The site on ClpS, an adapter protein of the bacterial Clp protease, poses a mixed chemical problem. Helical residues supply most of the surface, and within a small area they present an acidic side chain, an exposed aromatic ring, a strongly basic arginine and a patch of glycine and alanine with almost no side chain to grip. A binder must answer charge with charge, cover the greasy parts, and still come close enough to hydrogen-bond with the backbone. The binder here is a nanobody, which meets this surface with three loops, CDR1, CDR2 and CDR3. Structures and effects alike are computed by a predictive model, and no experiment has confirmed them.

Target, ClpS from Paracoccaceae: MSEKVVLLPKTATRSAPARPALHRVLLVNDDFTPRDFVVTVLGAVFRMGPERARGVMLTAHRRGCCVVAVFTREVAETKAGQATAMGTRAGYPLRFTTEPEC

Starting nanobody: DVQLVESGGGSVQAGGSLRLSCAASGKTFNIFAMGWFRQAPGKEREGVAAGIRGSTRTYYADSVKGRFTVSLDNAENTVYLQMNSLKPEDTALYYCAAEVVGGPGEWEAENVDYWGQGTQVTVSS

Modelled complex:
């Protein structure tokens, strides 16, 4: 008998994962948000220094997006939402998304 | 940590002007927004005006639009509030506030990370 549905509501009672399920936060490239503003958001939300933030922005420009951090699902969603909301309040199309780490 | 110090409060007759300033010191690198709240006796604290670092976007309460102007000096980590055409209903304790990690909404007390101690503004008839 498969216990797959039971595992969703009860957690894994037979064994715990070696680590929690992780999600990555991605900066999505856009051509409108000023660089200094992105650096501010990366520093405030992700504690990223200016040099690393430049590398993240370059990668996002080249590849369309760049991973900025990895967290548990709930933390990743919260931080991506916070960072995206900061852009919205400032009038920029800045966008951060989440996806499973695989 | 961040410390906020307000100045410029005082008493003025209706129709007059005052300019508040608030200097931030400490770990100010990542301040997202700075601005002002006020609280009159017996009333809830309300947002007055704010600016966002690195943007021309500002917030103003409807009751102060056209009379108050907020400005940010990013080099000095200082926010100003120019208050013109003051009315007795503007009488309140004015608090400087700073957001480091911005939240939803325009200028909400729940999202404020640091508060000043307040400076009194009194507008007489």
């Amino acid at each position: 008998m498969s216990e797959k549905v039971v595992l969703l509501p009860k957690t894994a009672t037979r064994s715990a994962p070696a680590r929690p399920a992780l999600h990555r936060v991605l900066l999505v490239n856009d051509d409108f948000t000023p660089r200094d503003f992105v650096v501010t958001v990366l520093g405030a939300v992700f504690r990223m220094g200016p040099e690393r933030a430049r590398g993240v922005m370059l990668t996002a420009h080249r590849r369309g997006c760049c991973v900025v951090a990895v967290f548990t699902r709930e933390v990743a969603e919260t931080k991506a939402g916070q960072a995206t909301a900061m852009g919205t309040r400032a009038g920029y199309p800045l966008r951060f998304t989440t996806e499973p780490e695989c | 940590d961040v410390q906020l110090v307000e100045s410029g409060g005082g008493s003025v007759q209706a129709g007059g002007s005052l300019r508040l300033s608030c200097a931030a010191s400490g770990k100010t690198f990542n301040i997202f927004a700075m601005g002002w709240f006020r609280q009159a006796p017996g009333k809830e604290r309300e947002g007055v005006a704010a600016g966002i670092r690195g943007s021309t976007r500002t917030y103003y309460a409807d009751s102060v639009k056209g009379r108050f102007t907020v400005s940010l000096d990013n080099a000095e980590n200082t926010v100003y509030l120019q208050m013109n055409s003051l009315k007795p209903e503007d009488t309140a304790l004015y608090y400087c506030a700073a957001e480091v990690v911005g939240g939803p909404g325009e200028w909400e007390a729940e999202n404020v990370d640091y508060w000043g101690q307040g400076t009194q503004v009194t507008v007489s008839s």

Residues are numbered sequentially along each chain. In the starting model, the binder's Phe32 (CDR1) lies against the target's Phe37, Met86 and Arg89. In CDR2, Ile52, Ser55 and Arg57 line the stretch from Arg89 to Tyr92. In CDR3, Glu99 forms a salt bridge with Arg89, and the backbones of Gly103, Gly105 and Glu106 hydrogen-bond to the same arginine. This design is the first reference; each step is compared with the reference current at that point.

**Step 1: isoleucine at position 106**

The substitution places isoleucine in place of Glu106, late in CDR3. The glutamate touches the target's Arg89 through a backbone hydrogen bond, not through its acidic side chain. The change seems to hurt, and the predicted loss is large, so the reference stands. The model gives no trustworthy placement for Ile106. Isoleucine has a backbone too, so the lost hydrogen bond alone does not explain the result.

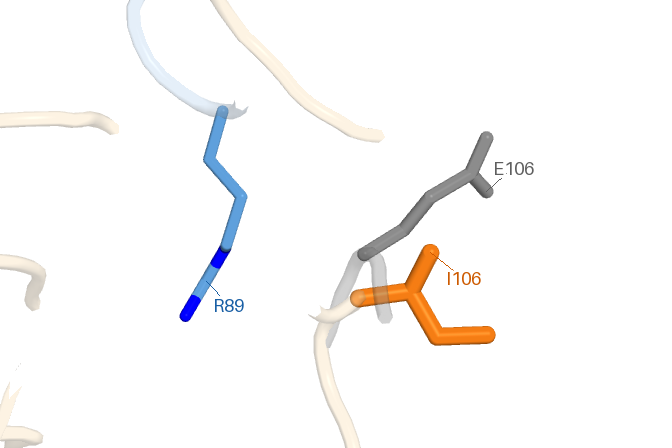
Isoleucine (orange) in place of Glu106 (gray), laid onto the earlier design's pose, with the target's Arg89 in blue. The close-ups each come from a single predicted structure, whose polar contacts are dashed; a bond that most other predictions lack is treated as absent in the text.

**Step 2: serine at 30, tyrosine at 53, glutamine at 111**

Three substitutions enter together: serine in place of Asn30 (CDR1), tyrosine in place of Arg53 (CDR2) and glutamine in place of Asn111 (CDR3). Asn30 rests on the target's Gly43 and Ala44, Arg53 only grazes Phe37, and Asn111 has no lasting contact. Against the target, the triple variant is predicted to perform better than the reference, and it becomes the new one. Ser30 now sits on Thr40, Tyr53 still grazes Phe37, Gln111 lightly meets Arg89, and the binder's Val101 gains Ala44. The smaller Ser30 may fit more easily, but the step cannot divide the credit.

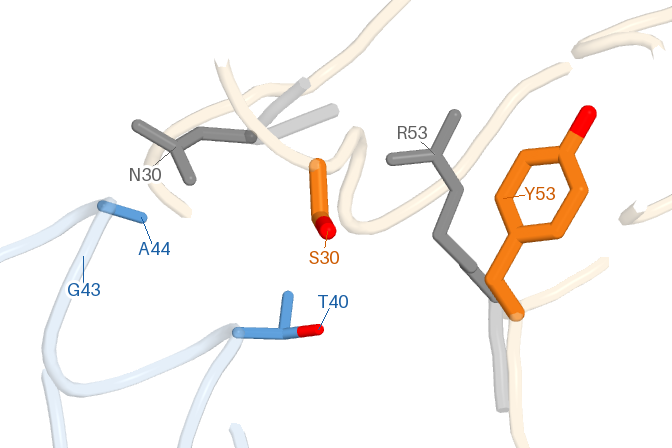
Serine in place of Asn30 and tyrosine in place of Arg53, with the target's Thr40, Gly43 and Ala44.

**Step 3: methionine at position 30**

Methionine takes the place of Ser30, which in the reference leans on the target's Thr40. Engineered into the reference, the substitution is predicted to loosen binding, and it is not kept. Met30 reaches Gly43 but gives up Thr40. A likely reason is size: a long, flexible side chain is harder to accommodate here than a short one.

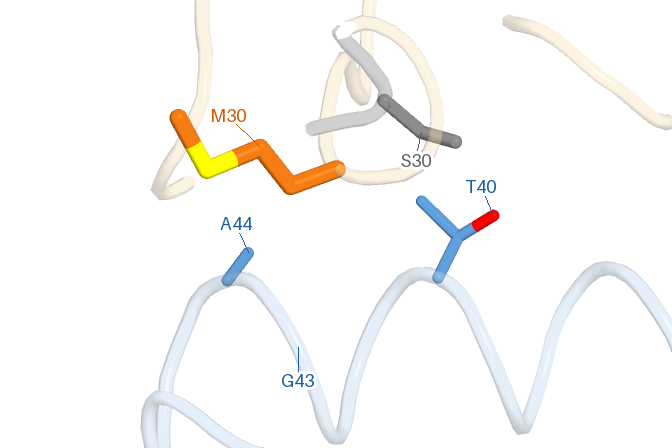
Methionine in place of Ser30, with the target's Thr40, Gly43 and Ala44.

**Step 4: histidine at position 54**

Histidine replaces Gly54 in CDR2. The glycine offers the target only a backbone hydrogen bond to Tyr92. The change seems to help, by the model's estimate, and the variant becomes the reference. His54 keeps that backbone bond and adds side-chain contact with Asp36 and Phe37, while Ser30 moves from Thr40 to Gly43 and Ala44. The probable gain is an aromatic, polar ring where there was no side chain, suited to a neighbourhood holding both a phenylalanine and an acid.

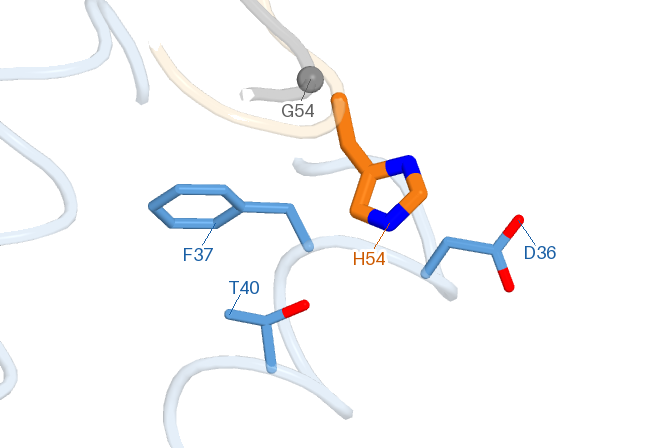
Histidine in place of Gly54, with the target's Asp36, Phe37 and Thr40.

**Step 5: aspartate at position 102**

Aspartate stands in place of Gly102, in the middle of CDR3, where the glycine lightly touches the target's Gln82, Met86 and Arg89. Against the target, the variant is predicted to perform far worse than the reference, which is retained. Asp102 keeps only a light touch on Gln82. An acid near Arg89 might look attractive, so charge does not account for the loss; more probably, the spot has little room for a side chain.

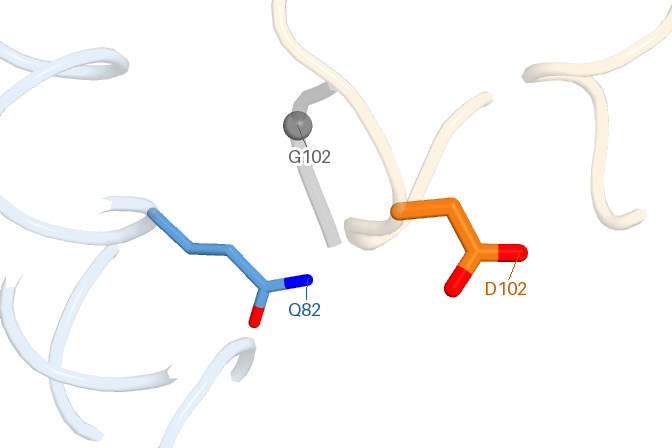
Aspartate in place of Gly102, the old binder laid onto the new pose, with the target's Gln82.

**Step 6: lysine at position 54**

Lysine replaces His54, which covers the target's Asp36 and Phe37 and hydrogen-bonds to Tyr92 through its backbone. Engineered into the reference, the substitution is predicted to loosen binding severely, and it is dropped. Yet Lys54 retains all of those contacts; the only listed loss is Ser30's hold on Gly43. The contacts therefore explain little. Lysine lacks histidine's aromatic ring, which may matter beside Phe37, and its positive charge near Asp36 evidently does not compensate in the model.

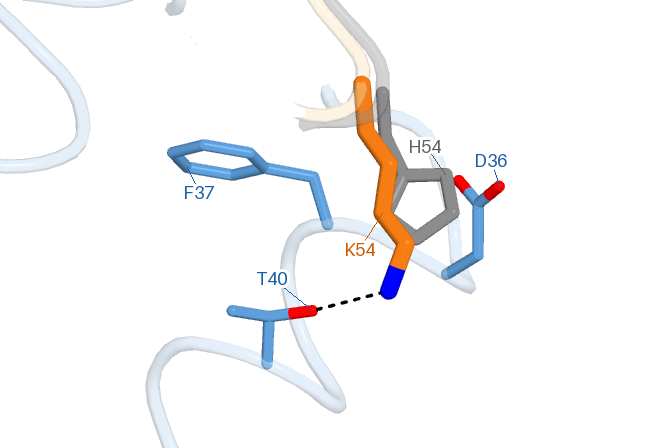
Lysine in place of His54, with the target's Asp36, Phe37 and Thr40.

**Step 7: alanine at position 30**

Alanine is substituted for Ser30, which now rests on the target's Gly43 and Ala44. The change seems to do nothing of note in the prediction, and the reference keeps its serine. Ala30 turns to Thr40, while the neighbouring Phe29 picks up Gly43 and Arg47, and the side chain of Arg57 hydrogen-bonds to the backbone of Arg89. Alanine is also small but has no hydroxyl, which suggests that serine's hydroxyl contributes little here.

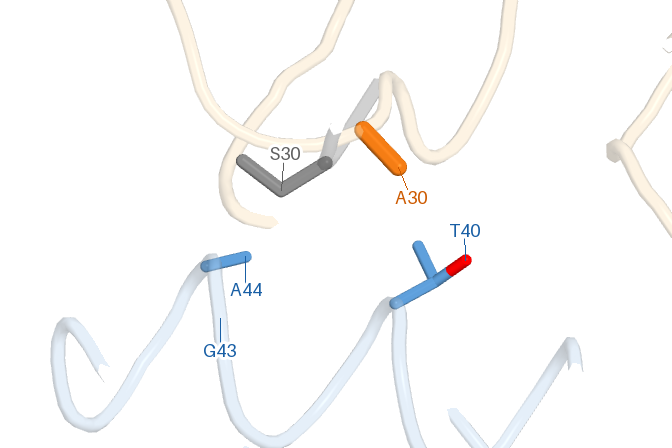
Alanine in place of Ser30, with the target's Thr40, Gly43 and Ala44.

**Step 8: leucine at position 102**

Leucine is placed at Gly102, whose contacts with the target's Gln82, Met86 and Arg89 are slight. Against the target, the variant is predicted to perform far worse than the reference, which is unchanged. This happens even though Leu102 lies firmly against Met86 and Arg89, and Arg57 gains a hydrogen bond to Arg89's backbone. Added greasy contact does not pay for itself, consistent with a position that is too confined for a side chain.

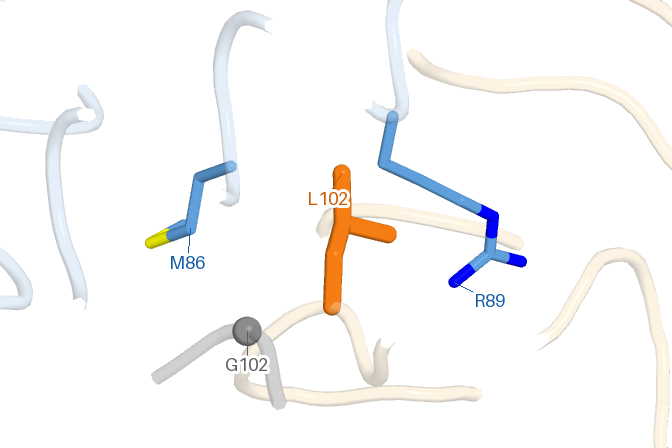
Leucine in place of Gly102, with the target's Met86 and Arg89.

**Step 9: tyrosine at 32, phenylalanine at 101, glycine at 111**

Tyrosine replaces Phe32, phenylalanine replaces Val101 and glycine replaces Gln111. In the reference, Phe32 covers the target's Phe37, Met86 and Arg89, Val101 touches Ala44 and Gln82, and Gln111 grazes Arg89. Engineered together into the reference, the three are predicted to loosen binding greatly, and none is kept. The binder settles elsewhere on the target: Tyr32 meets Arg24 and Val67, and Phe101 lies among Arg52, Gly55, Val56 and Thr59. The bulk of Phe101 may contribute to the displacement, but the step does not isolate it.

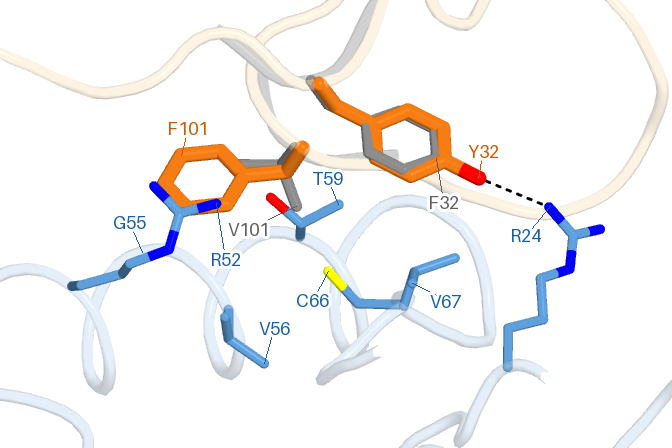
Tyrosine in place of Phe32 and phenylalanine in place of Val101, the old binder laid onto the new pose, with target residues including Arg24, Arg52, Val56 and Val67.

**Step 10: aspartate at 32, phenylalanine at 54, proline at 105**

Aspartate replaces Phe32, phenylalanine replaces His54 and proline replaces Gly105. The first two old residues share the target's Phe37, with Phe32 also on Met86 and Arg89 and His54 also on Asp36; Gly105 hydrogen-bonds to Arg89 through its backbone. The combined change seems to hurt badly in the prediction, so the reference remains. None of the three new residues is placed reliably. Trading an aromatic ring for a charged aspartate on a greasy surface is a plausible cause, though the three effects cannot be separated.

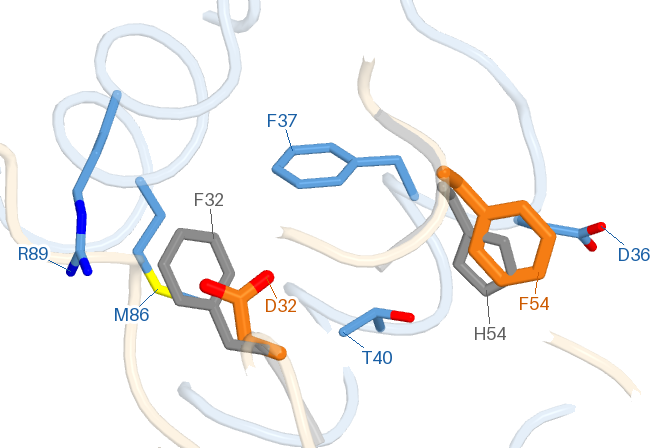
Aspartate in place of Phe32 and phenylalanine in place of His54, laid onto the earlier design's pose, with the target's Asp36, Phe37, Thr40, Met86 and Arg89.

**Step 11: serine at position 99**

Serine replaces Glu99, the CDR3 residue in a salt bridge with the target's Arg89. Against the target, the variant is predicted to perform far worse than the reference, which carries on with its glutamate. Ser99 has no lasting contact. Val101 gains Met86 and a backbone hydrogen bond to Arg89, but Ser30 loses Gly43 and Ala44, and Phe32 loses Arg89. The simplest reading is that uncharged serine cannot replace the salt bridge.

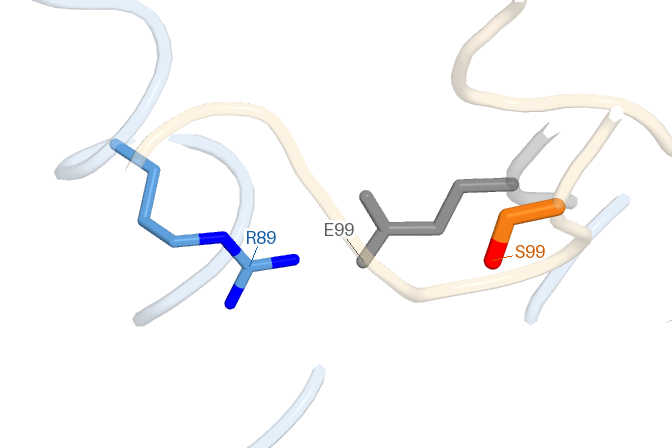
Serine in place of Glu99, with the target's Arg89.

**Step 12: phenylalanine at position 55**

Phenylalanine replaces Ser55 in CDR2, whose side chain hydrogen-bonds to the backbone of the target's Ala90 and which also rests on Tyr92. Engineered into the reference, the substitution is predicted to loosen binding strongly, and it is set aside. Phe55 finds no stable partner. Tyr53 moves onto Phe37 and Thr40, but Ser30 leaves Gly43 and Ala44, and His54 leaves Asp36. Phenylalanine is bulkier and cannot form serine's side-chain hydrogen bond, which probably underlies the loss.

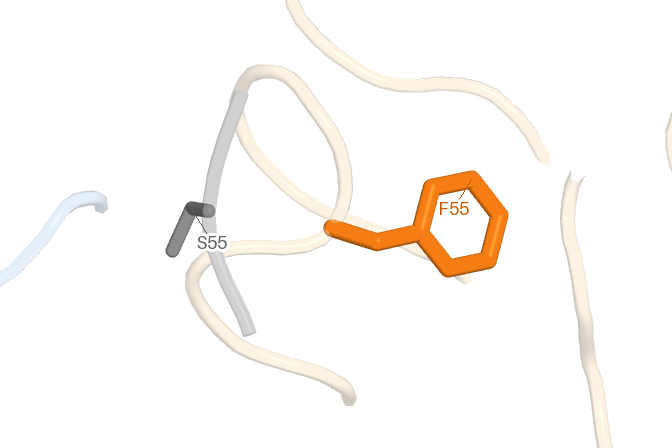
Phenylalanine in place of Ser55, the old binder laid onto the new pose, with no target residue close enough to be drawn.

**Step 13: asparagine at position 102**

Asparagine is tried at Gly102, which has only light contact with the target's Gln82, Met86 and Arg89. The change seems to hurt, with a large predicted loss, and the glycine stays in the reference. Asn102 does rest on Met86 and hydrogen-bonds to Arg89, but Val101 loses Ala44 and Gln82, and Gly103 loses its backbone hydrogen bond to Arg89. Even a modest polar side chain seems to take up space that its neighbours need.

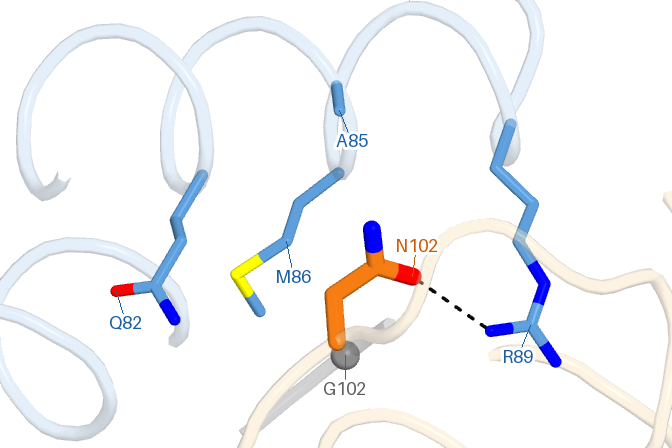
Asparagine in place of Gly102, with the target's Gln82, Ala85, Met86 and Arg89.

**Step 14: arginine at position 53**

Arginine replaces Tyr53, restoring the starting residue; the tyrosine only grazes the target's Phe37. Against the target, the variant is predicted to perform better than the reference, and it takes over that role. Arg53 itself makes only light contact with Phe37 and Thr40. The clearer gains are at Phe29, which rests on Gly43 and Gly49 and hydrogen-bonds to Thr40 through its backbone, while Val101 gives up Ala44 and Gln82. Since Arg53 touches so little, any benefit is probably indirect, and the contacts do not settle how it arises.

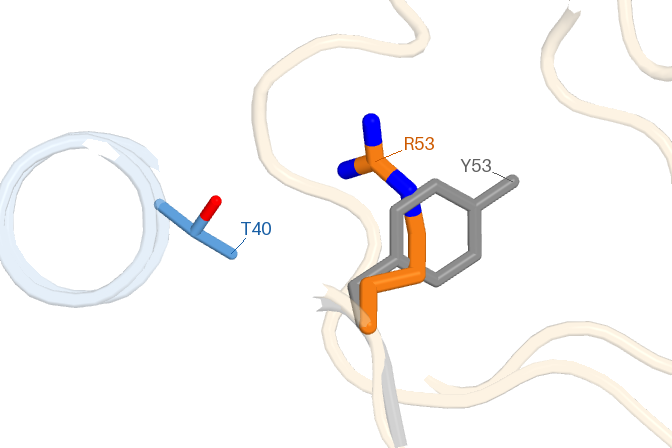
Arginine in place of Tyr53, with the target's Thr40.

**Step 15: serine at 32, leucine at 100, glutamine at 105**

Serine replaces Phe32, leucine replaces Val100 and glutamine replaces Gly105. Phe32 covers the target's Phe37, Met86 and Arg89, Val100 rests on Ala44, and Gly105 hydrogen-bonds to Arg89 through its backbone. Engineered together into the reference, they are predicted to loosen binding markedly, and the reference is kept. The binder shifts: Ser32 and Gln105 have no lasting contact, Leu100 only brushes Arg52, and Gly103 loses its bond to Arg89. Serine is too small and polar to replace the phenylalanine's greasy cover, a likely but unisolated factor.

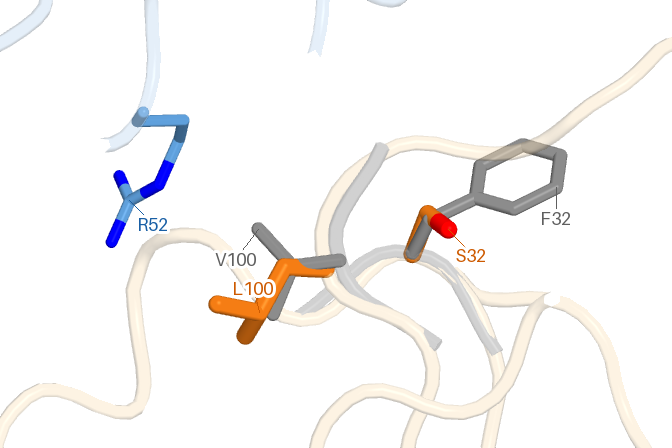
Serine in place of Phe32 and leucine in place of Val100, the old binder laid onto the new pose, with the target's Arg52.

**Step 16: tyrosine at 32 and 101, proline at 102**

Tyrosine replaces both Phe32 and Val101, and proline replaces Gly102. Phe32 has its usual contacts with the target's Phe37, Met86 and Arg89; Val101 and Gly102 touch the surface lightly. The combined change seems to hurt greatly in the prediction, and it is not adopted. Tyr32 keeps every contact and adds a side-chain hydrogen bond to Met86's backbone, Tyr101 engages Val45 and Gln82, and Pro102 rests on Met86. However, Gly103 and Gly105 both lose their backbone bonds to Arg89. Crowding by the larger residues at 101 and 102 is a reasonable suspicion, not a demonstrated cause.

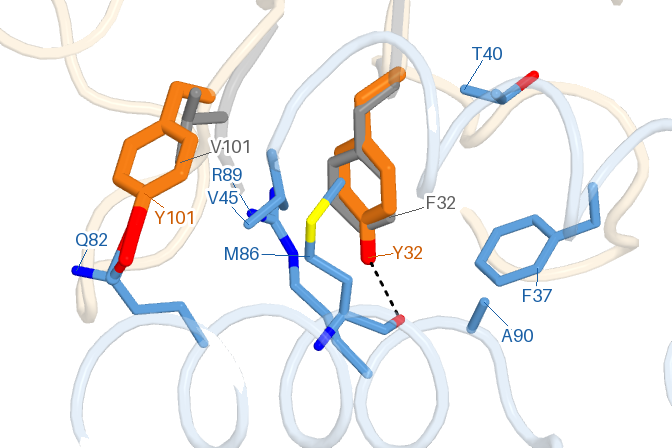
Tyrosine in place of Phe32 and of Val101, with target residues including Phe37, Val45, Gln82, Met86 and Arg89.

**The resulting design and what the site asks for**

The overall best is the reference set at step 14. It differs from the starting nanobody by Ser30, His54 and Gln111, with the original Arg53 back in place, and is predicted to be far better than the start.

Final nanobody: DVQLVESGGGSVQAGGSLRLSCAASGKTFSIFAMGWFRQAPGKEREGVAAGIRHSTRTYYADSVKGRFTVSLDNAENTVYLQMNSLKPEDTALYYCAAEVVGGPGEWEAEQVDYWGQGTQVTVSS

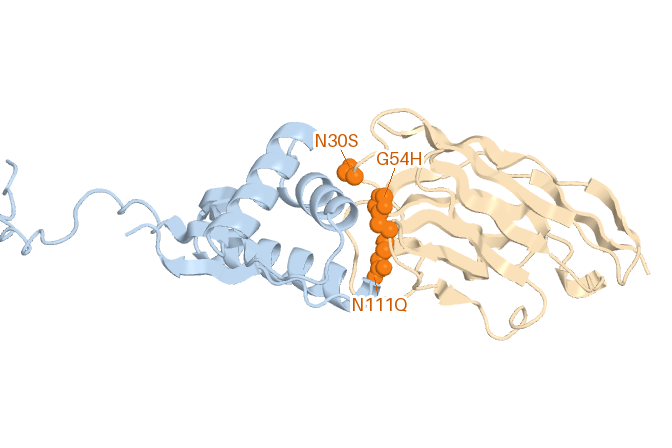
The whole final complex, target in pale blue and binder in pale orange, with the side chains that differ from the start as orange spheres.

The predictions favor a binder organised around the target's Arg89. Position 99 needs an acid to pair with it, since serine alone costs a great deal, and the backbones of Gly103, Gly105 and Glu106 should stay close to it. Position 102 favors glycine: aspartate, leucine and asparagine each fail badly in the model, whether or not they gain contacts, and proline fares no better in combination.

Over Phe37 and Met86, position 32 favors an aromatic ring. Aspartate and serine appear there only in poor combinations, and tyrosine, which can keep the same contacts, is never tested alone. Beside Asp36 and Phe37, position 54 favors histidine over both glycine and lysine; phenylalanine is untested by itself. Position 55 needs a small side chain that can hydrogen-bond to the backbone of Ala90. Against Gly43 and Ala44, position 30 favors a small residue, serine or alanine, over methionine.

Position 53 favors arginine over tyrosine once His54 is present, for reasons that remain unclear, and the share owed to Gln111 is unknown. What to avoid, above all, is bulk in the tight middle of CDR3 and the loss of the charge facing Arg89. New contacts alone are a poor guide: several substitutions gain them and are still predicted to bind far less well.